# Minibinder mutants against a putative tail component

Target, a putative tail component (possibly one domain of it): MKVTFEDHSSEVLSALDAAIARGLEKCGLVAEGYAKKLCPVDTGNLRNSITHTVTDVNEQAAYVGSNAEYAAYVELGTGVFYPGGRQTPWVYTDAKGNTHLTHGQRAKPYIKPAVADHTPQYQKIIKSELEDK

Starting binder: QFIKFPLKPGFREFMALRMQMKLVRKEAKEALKSGDPDAQEEARKVLANLPYNDKELDKMEEEAFANLFEGAEEEEEEEEEEEEEEQ

All structures and binding outcomes below came from computation, and none was measured.

## 1. Glu42Lys

With Glu42Lys in the binder, predicted binding was essentially untouched. In the binder's second helix, Glu42 had rested against target Val3, whereas the lysine reached target Phe5. Both partners were hydrophobic, which may explain why reversing the charge mattered little. The starting design remained the baseline.

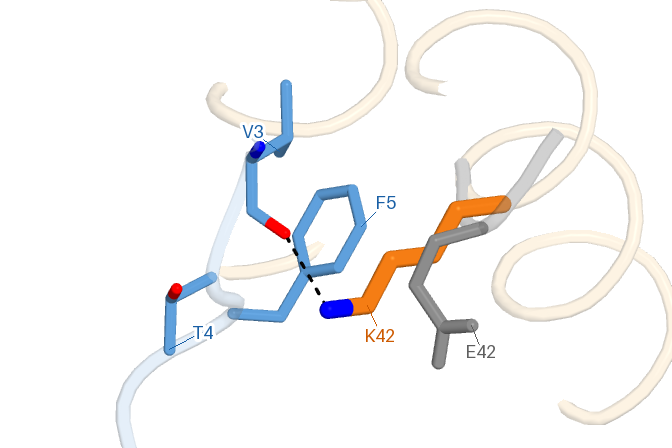
Glu42Lys near target Val3, Thr4 and Phe5, with the old side chain in gray, the new one in orange and target residues in blue. The close-ups each come from a single predicted structure, whose polar contacts are dashed; the description keeps to bonds found in a majority of the models.

## 2. Ala28Leu, Leu68Ala

According to the structural model, Ala28Leu with Leu68Ala left binding about the same. Position 28, in the binder's first helix, lost its contact with target Phe5, and shortening loop residue 68 removed contacts with target Gln123 and Ile126. However, binder Val24 and Phe11 picked up target Phe5 and Ile126 respectively, possibly compensating. Neither mutation was kept.

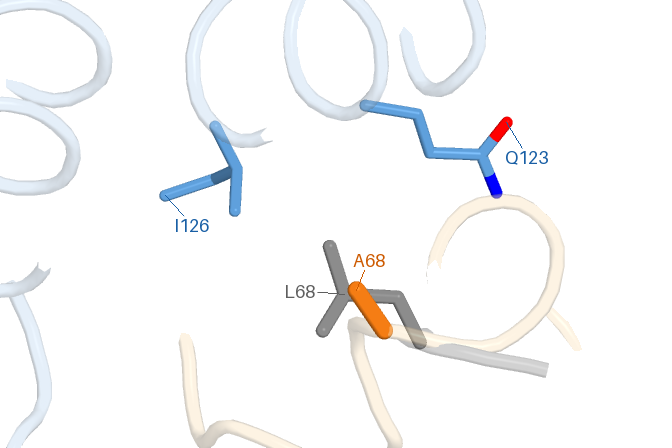
Leu68Ala beside target Gln123 and Ile126.

## 3. Lys4Arg, Pro6Lys

Relative to the baseline, Lys4Arg with Pro6Lys made the predicted interaction stronger. Both lay in the binder's N-terminal strand, which paired with a target strand. Arg4 preserved the salt bridge to target Glu59 and the contact with Tyr63. Pro6 had made no lasting contact, but Lys6 hydrogen-bonded to the backbone of target Glu59 and took over the Ala61 contact from position 4. A long side chain able to donate hydrogen bonds plausibly suited this spot, although neither mutation was tested alone. This mutant became the baseline.

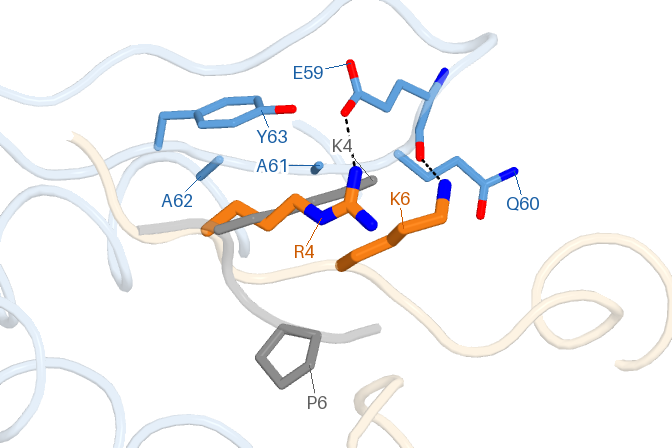
Lys4Arg and Pro6Lys alongside target residues Glu59 to Tyr63.

## 4. Phe2Gln, Ile3Ser, Phe69Tyr

The prediction for Phe2Gln, Ile3Ser and Phe69Tyr together was poorer binding. Binder Phe2 had covered target Thr51 and the stretch from Tyr63 to Asn67, of which glutamine retained only Tyr63. Ser3 kept the backbone pairing with target Val64 and still touched Val115, but lost Ile111 and Lys112. Loop residue 69 moved from target Tyr122 and Gln123 to Thr119, and the binder repositioned. Reduced hydrophobic burial along the strand was a likely contributor. The baseline was retained.

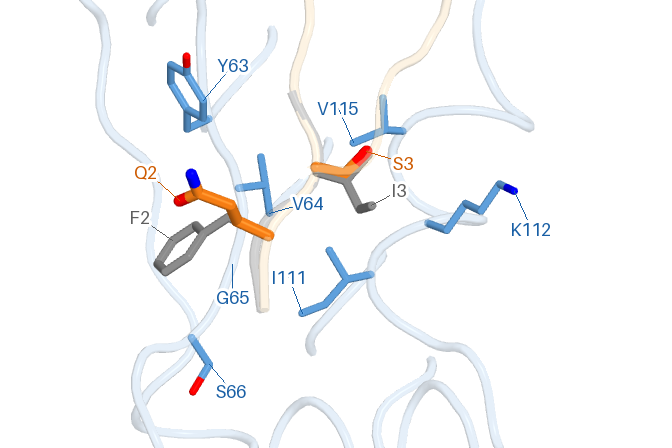
Phe2Gln and Ile3Ser with target Tyr63 to Ser66, Ile111, Lys112 and Val115.

## 5. Glu42Lys

Tried again on the new baseline, Glu42Lys appeared neutral for predicted binding. This time the binder's glutamate had no persistent partner. The lysine again reached target Phe5, while binder Ala31 lost its contact with that ring, so one contact seemingly replaced another. The mutation was not adopted.

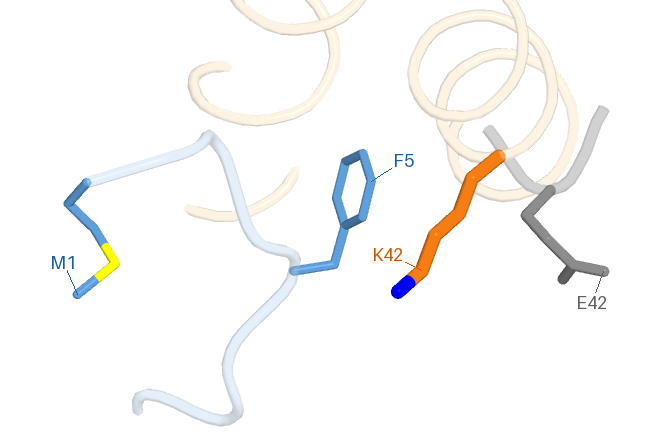
Glu42Lys near target Met1 and Phe5.

## 6. Phe5Met

Modelled binding with the binder mutation Phe5Met was likely better than that of the baseline. The strand's phenylalanine had sat among target Cys27, Ala31, Ala62, Val64, Val115 and Tyr122. Methionine held on to Ala62, including the backbone pairing, and to Val115 and Tyr122, but gave up the others. Binder Leu7 and Arg12 also lost contacts, so the contacts did not explain the gain. A flexible hydrophobic side chain may simply have fitted the pocket with less strain than a rigid ring. Phe5Met was carried into the baseline.

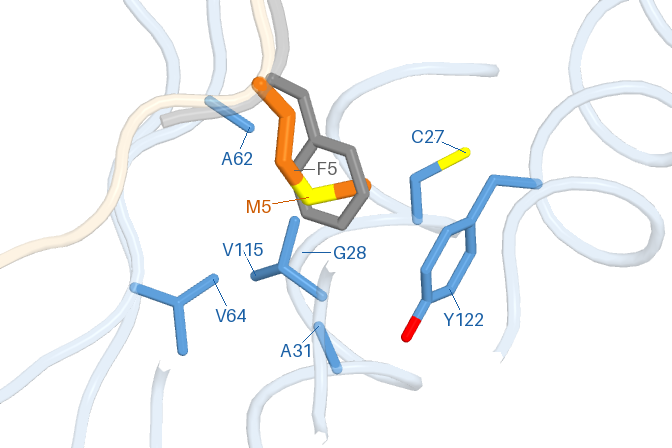
Phe5Met among target Cys27, Ala31, Ala62, Val64, Val115 and Tyr122.

## 7. Glu27His, Phe69Ala, Glu77Asp

With Glu27His, Phe69Ala and Glu77Asp, binding was predicted to be compromised. In the binder's first helix, His27 lost the glutamate's hydrogen bond to target His8 and its contact with target Phe5. Ala69 only grazed target Thr119, where phenylalanine had lain against Tyr122. Position 77 stayed clear of the target, and binder Leu7 lost its backbone bond to target Gln60. Losing the aromatic contact may have mattered, but its share could not be separated. All three mutations were dropped.

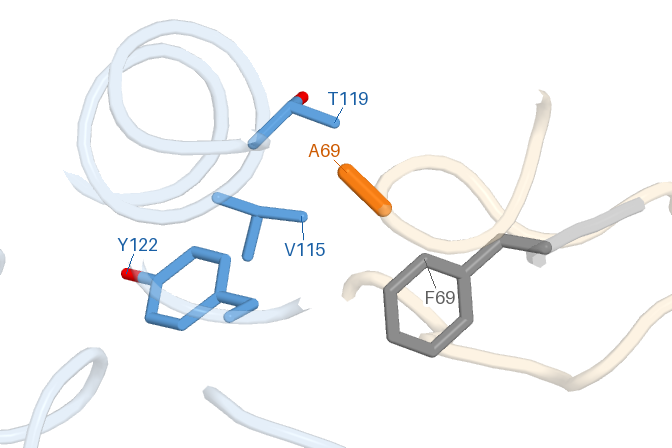
Phe69Ala near target Val115, Thr119 and Tyr122, with the old binder overlaid on the new pose.

## 8. Gln1Phe, Arg12Tyr

In the structural model, Gln1Phe with Arg12Tyr decreased binding. At the tip of the binder strand, Phe1 kept the glutamine's contacts and added target Leu76. In the first helix, Tyr12 touched target Leu13, Leu16, Asp17, Ile20 and Gln60, but replaced the arginine's salt bridge to Asp17 with a hydrogen bond. The extra contacts may not have made up for the lost charge pair and an accompanying change in the binder's placement. The baseline stood.

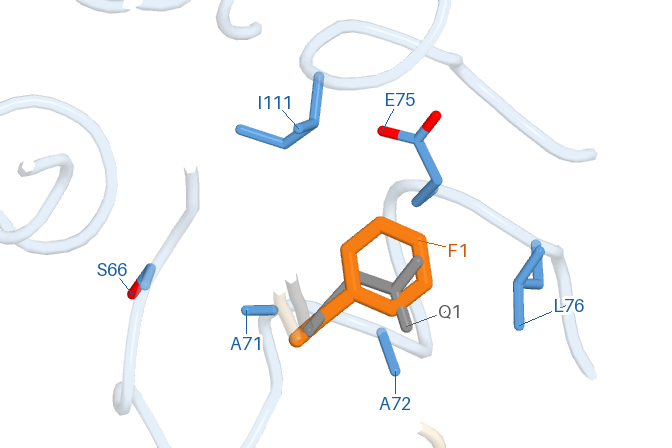
Gln1Phe with target Ser66, Ala71, Ala72, Glu75, Leu76 and Ile111.

## 9. Gln1Ser, Glu79Val

Compared with the baseline, Gln1Ser with Glu79Val made the computed interaction neither stronger nor weaker. Binder Ser1 preserved the backbone bond to target Ser66 and contacts with Ala71 and Ala72, but fell short of Glu75 and Ile111. Position 79, previously unengaged in the binder's last helix, now met target Ala72 and Leu76. This new hydrophobic contact brought no evident net benefit, and neither mutation was kept.

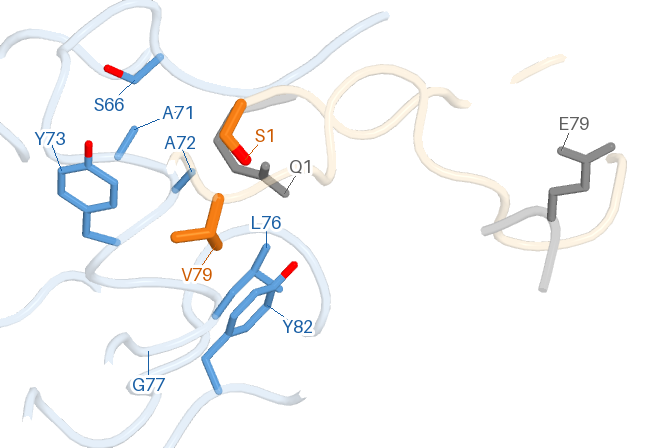
Gln1Ser and Glu79Val near target Ser66, Ala71, Ala72, Tyr73 and Leu76.

## 10. Glu86Ser

For Glu86Ser, the computed result was unaffected binding. Neither side chain engaged the target from this position at the end of the binder's acidic tail, which probably explained the indifference. The baseline was unchanged.

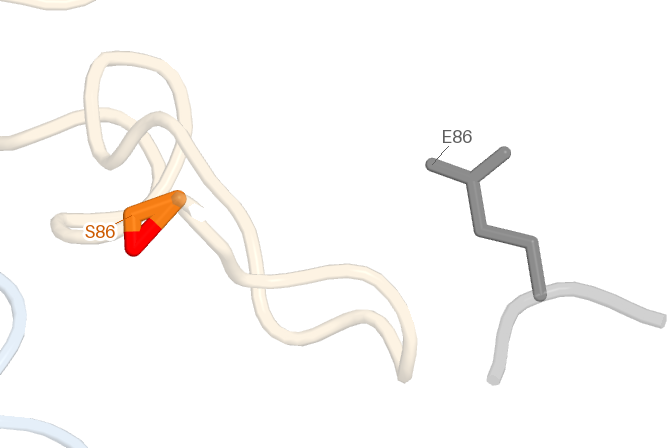
Glu86Ser, with the old binder overlaid on the new pose and no target residue close enough to draw.

## 11. Gln20His, Glu42Lys

Gln20His with Glu42Lys appeared to be neutral in the model. In the binder's first helix, Gln20 had leaned on target His8 and hydrogen-bonded to its backbone, and histidine did neither. Position 42 traded target Val3 for a faint touch on Phe5. Tolerance of these changes, along with some movement of the binder, suggested that the target's N-terminal segment contributed little. The mutant was set aside.

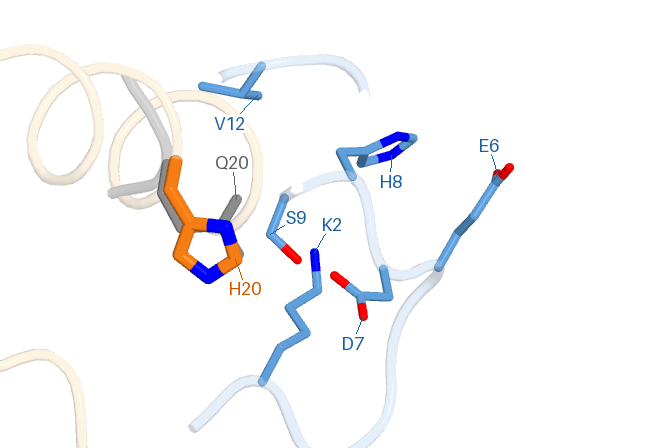
Gln20His near target Glu6, Asp7, His8, Ser9 and Val12.

## 12. Gln1Ser, Lys59Ala

Predicted binding with Gln1Ser and Lys59Ala was likely equal to that of the baseline. Binder Ser1 again kept the backbone bond to target Ser66 while losing Glu75 and Ile111. Position 59, in the binder's third helix, was out of contact before and after. The binder settled slightly differently, with Met5 reaching target Cys27. As in mutant 9, a long side chain at position 1 seemed dispensable. The baseline was kept.

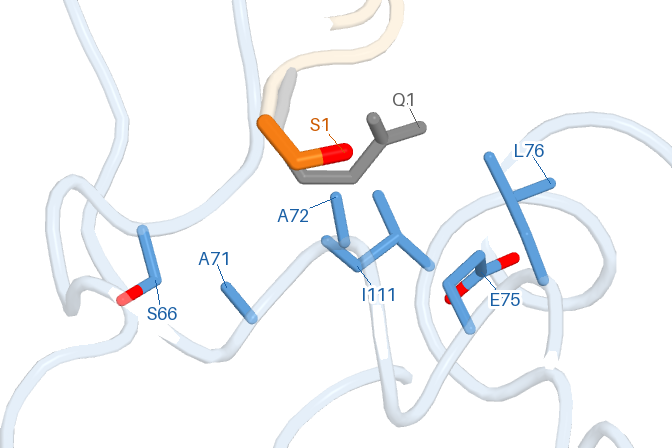
Gln1Ser with target Ser66, Ala71, Ala72, Glu75, Leu76 and Ile111.

## 13. Phe2Leu, Lys6Asn, Glu76Trp

With Phe2Leu, Lys6Asn and Glu76Trp in place, binding was expected to suffer. Binder Leu2 reached only target Tyr63 and Gly65, losing Thr51, Val64, Ser66 and Asn67. The shorter Asn6 kept target Ala61 but lost Glu59. Loop position 76 remained unengaged, and the binder's placement changed. Together with mutant 4, this hinted that position 2 needed a broad ring rather than hydrophobicity alone, though other mutations accompanied it both times. None was adopted.

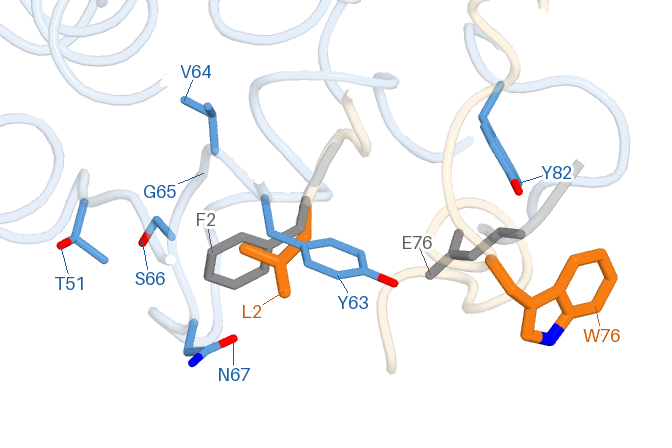
Phe2Leu and Glu76Trp, shown with target Thr51, Tyr63 to Asn67 and Tyr82.

## 14. Gln20His, Phe65Met

The model indicated that Gln20His with Phe65Met left binding much as it was. Binder His20 gave up target His8 and touched target Phe5 instead. In the third helix, Met65 kept the backbone hydrogen bond to target Gln123 and contacts with Ile126 and Lys127, losing Leu130. An aromatic ring therefore seemed unnecessary at position 65. The baseline did not change.

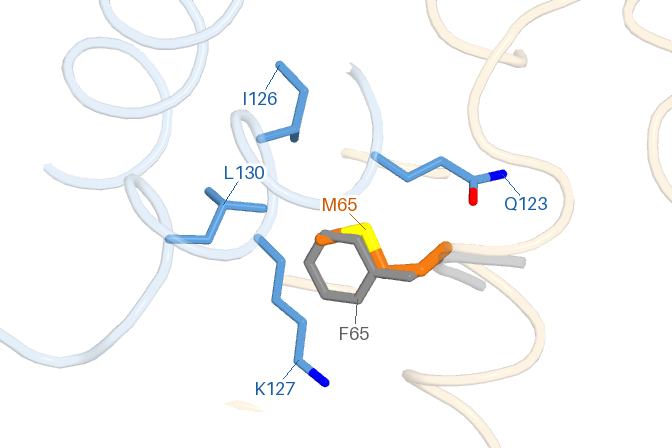
Phe65Met against target Gln123, Ile126, Lys127 and Leu130.

## 15. Phe11Leu, Leu23Met

Against the baseline, Phe11Leu with Leu23Met made the modelled interaction weaker. Both sat in the binder's first helix. Leu11 no longer reached target Leu130, whereas Met23 preserved the contact with target His8. The binder also moved, and its Leu7 lost the backbone bond to target Gln60, although that loss had been tolerated in mutants 9 and 12. The missing hydrophobic contact at position 11 was a plausible but unproven cause. Both mutations were discarded.

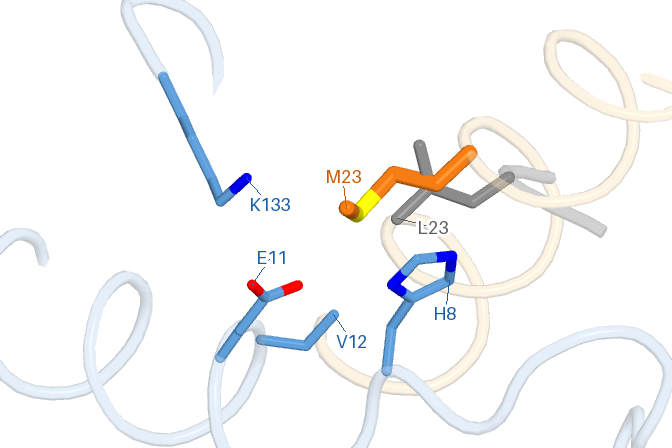
Leu23Met near target His8, Glu11, Val12 and Lys133.

## 16. Glu61Tyr, Phe65Ile, Glu74Val

The prediction for Glu61Tyr, Phe65Ile and Glu74Val together was improved binding. In the binder's third helix, Glu61 had been unengaged, but tyrosine lay against target Lys127 and Glu131 and hydrogen-bonded to the latter. Ile65 kept its backbone bond to target Gln123 and its Lys127 contact, losing Ile126 and Leu130. Loop residue 74 stayed off the target.

The binder repositioned, and its Glu62 formed a salt bridge with target Lys127, despite also approaching the like-charged Glu131. These new polar interactions may have outweighed the lost hydrophobic ones, but no mutation was isolated. All three were kept.

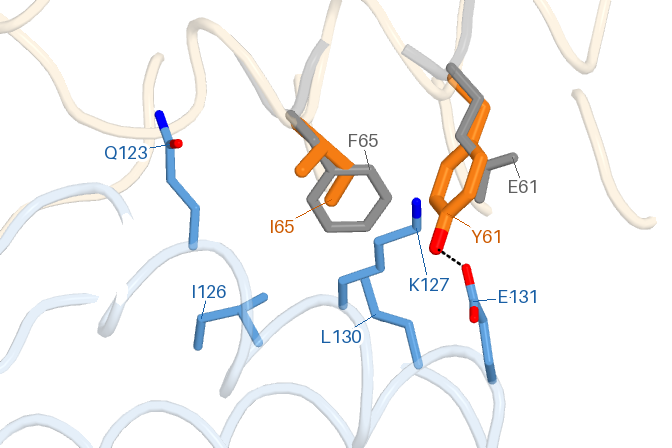
Glu61Tyr and Phe65Ile with target Gln123, Ile126, Lys127, Leu130 and Glu131.

## Final design

Mutant 16 was the best overall, carrying Lys4Arg, Phe5Met, Pro6Lys, Glu61Tyr, Phe65Ile and Glu74Val. Its predicted binding was far better than that of the starting design, and its interface was modelled with confidence.

Final binder: QFIRMKLKPGFREFMALRMQMKLVRKEAKEALKSGDPDAQEEARKVLANLPYNDKELDKMYEEAIANLFEGAEVEEEEEEEEEEEEQ

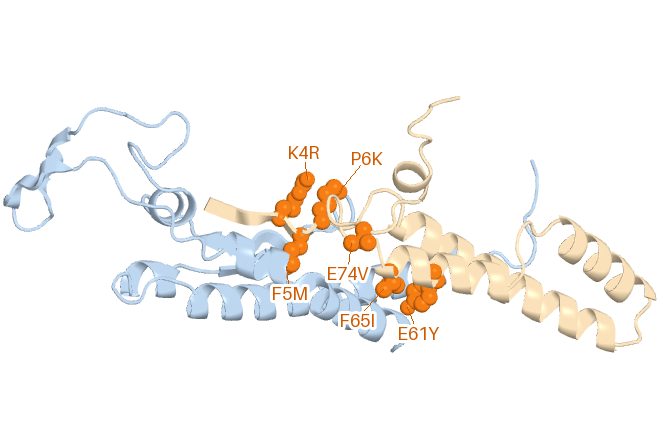
The final complex, with the target in pale blue, the binder in pale orange and side chains that differ from the start as orange spheres.

## What the predictions favored

The predictions favored a binder strand whose residues 1, 3, 5 and 7 paired through the backbone with target Ser66, Val64, Ala62 and Gln60. Along it, the best design had a broad aromatic at position 2, a hydrophobic isoleucine at 3, and long basic side chains at 4 and 6 near target Glu59. The clearest preference, from a single mutation, was methionine over phenylalanine at position 5.

Beyond the strand, the favored binder placed Phe11 against target Ile20 and Leu130, Arg12 against Asp17, and Phe69 against Tyr122. Tyr61 and Glu62 complemented target Glu131 and Lys127, with a hydrophobic but not necessarily aromatic residue at 65.

The changes to avoid, all inferred from combined mutations, were shrinking binder positions 2, 3, 6 or 11, replacing Phe69, and giving up the Arg12 salt bridge. Mutations at binder positions 20, 42, 59 and 86 offered no predicted gain, and added contacts alone did not reliably improve predicted binding.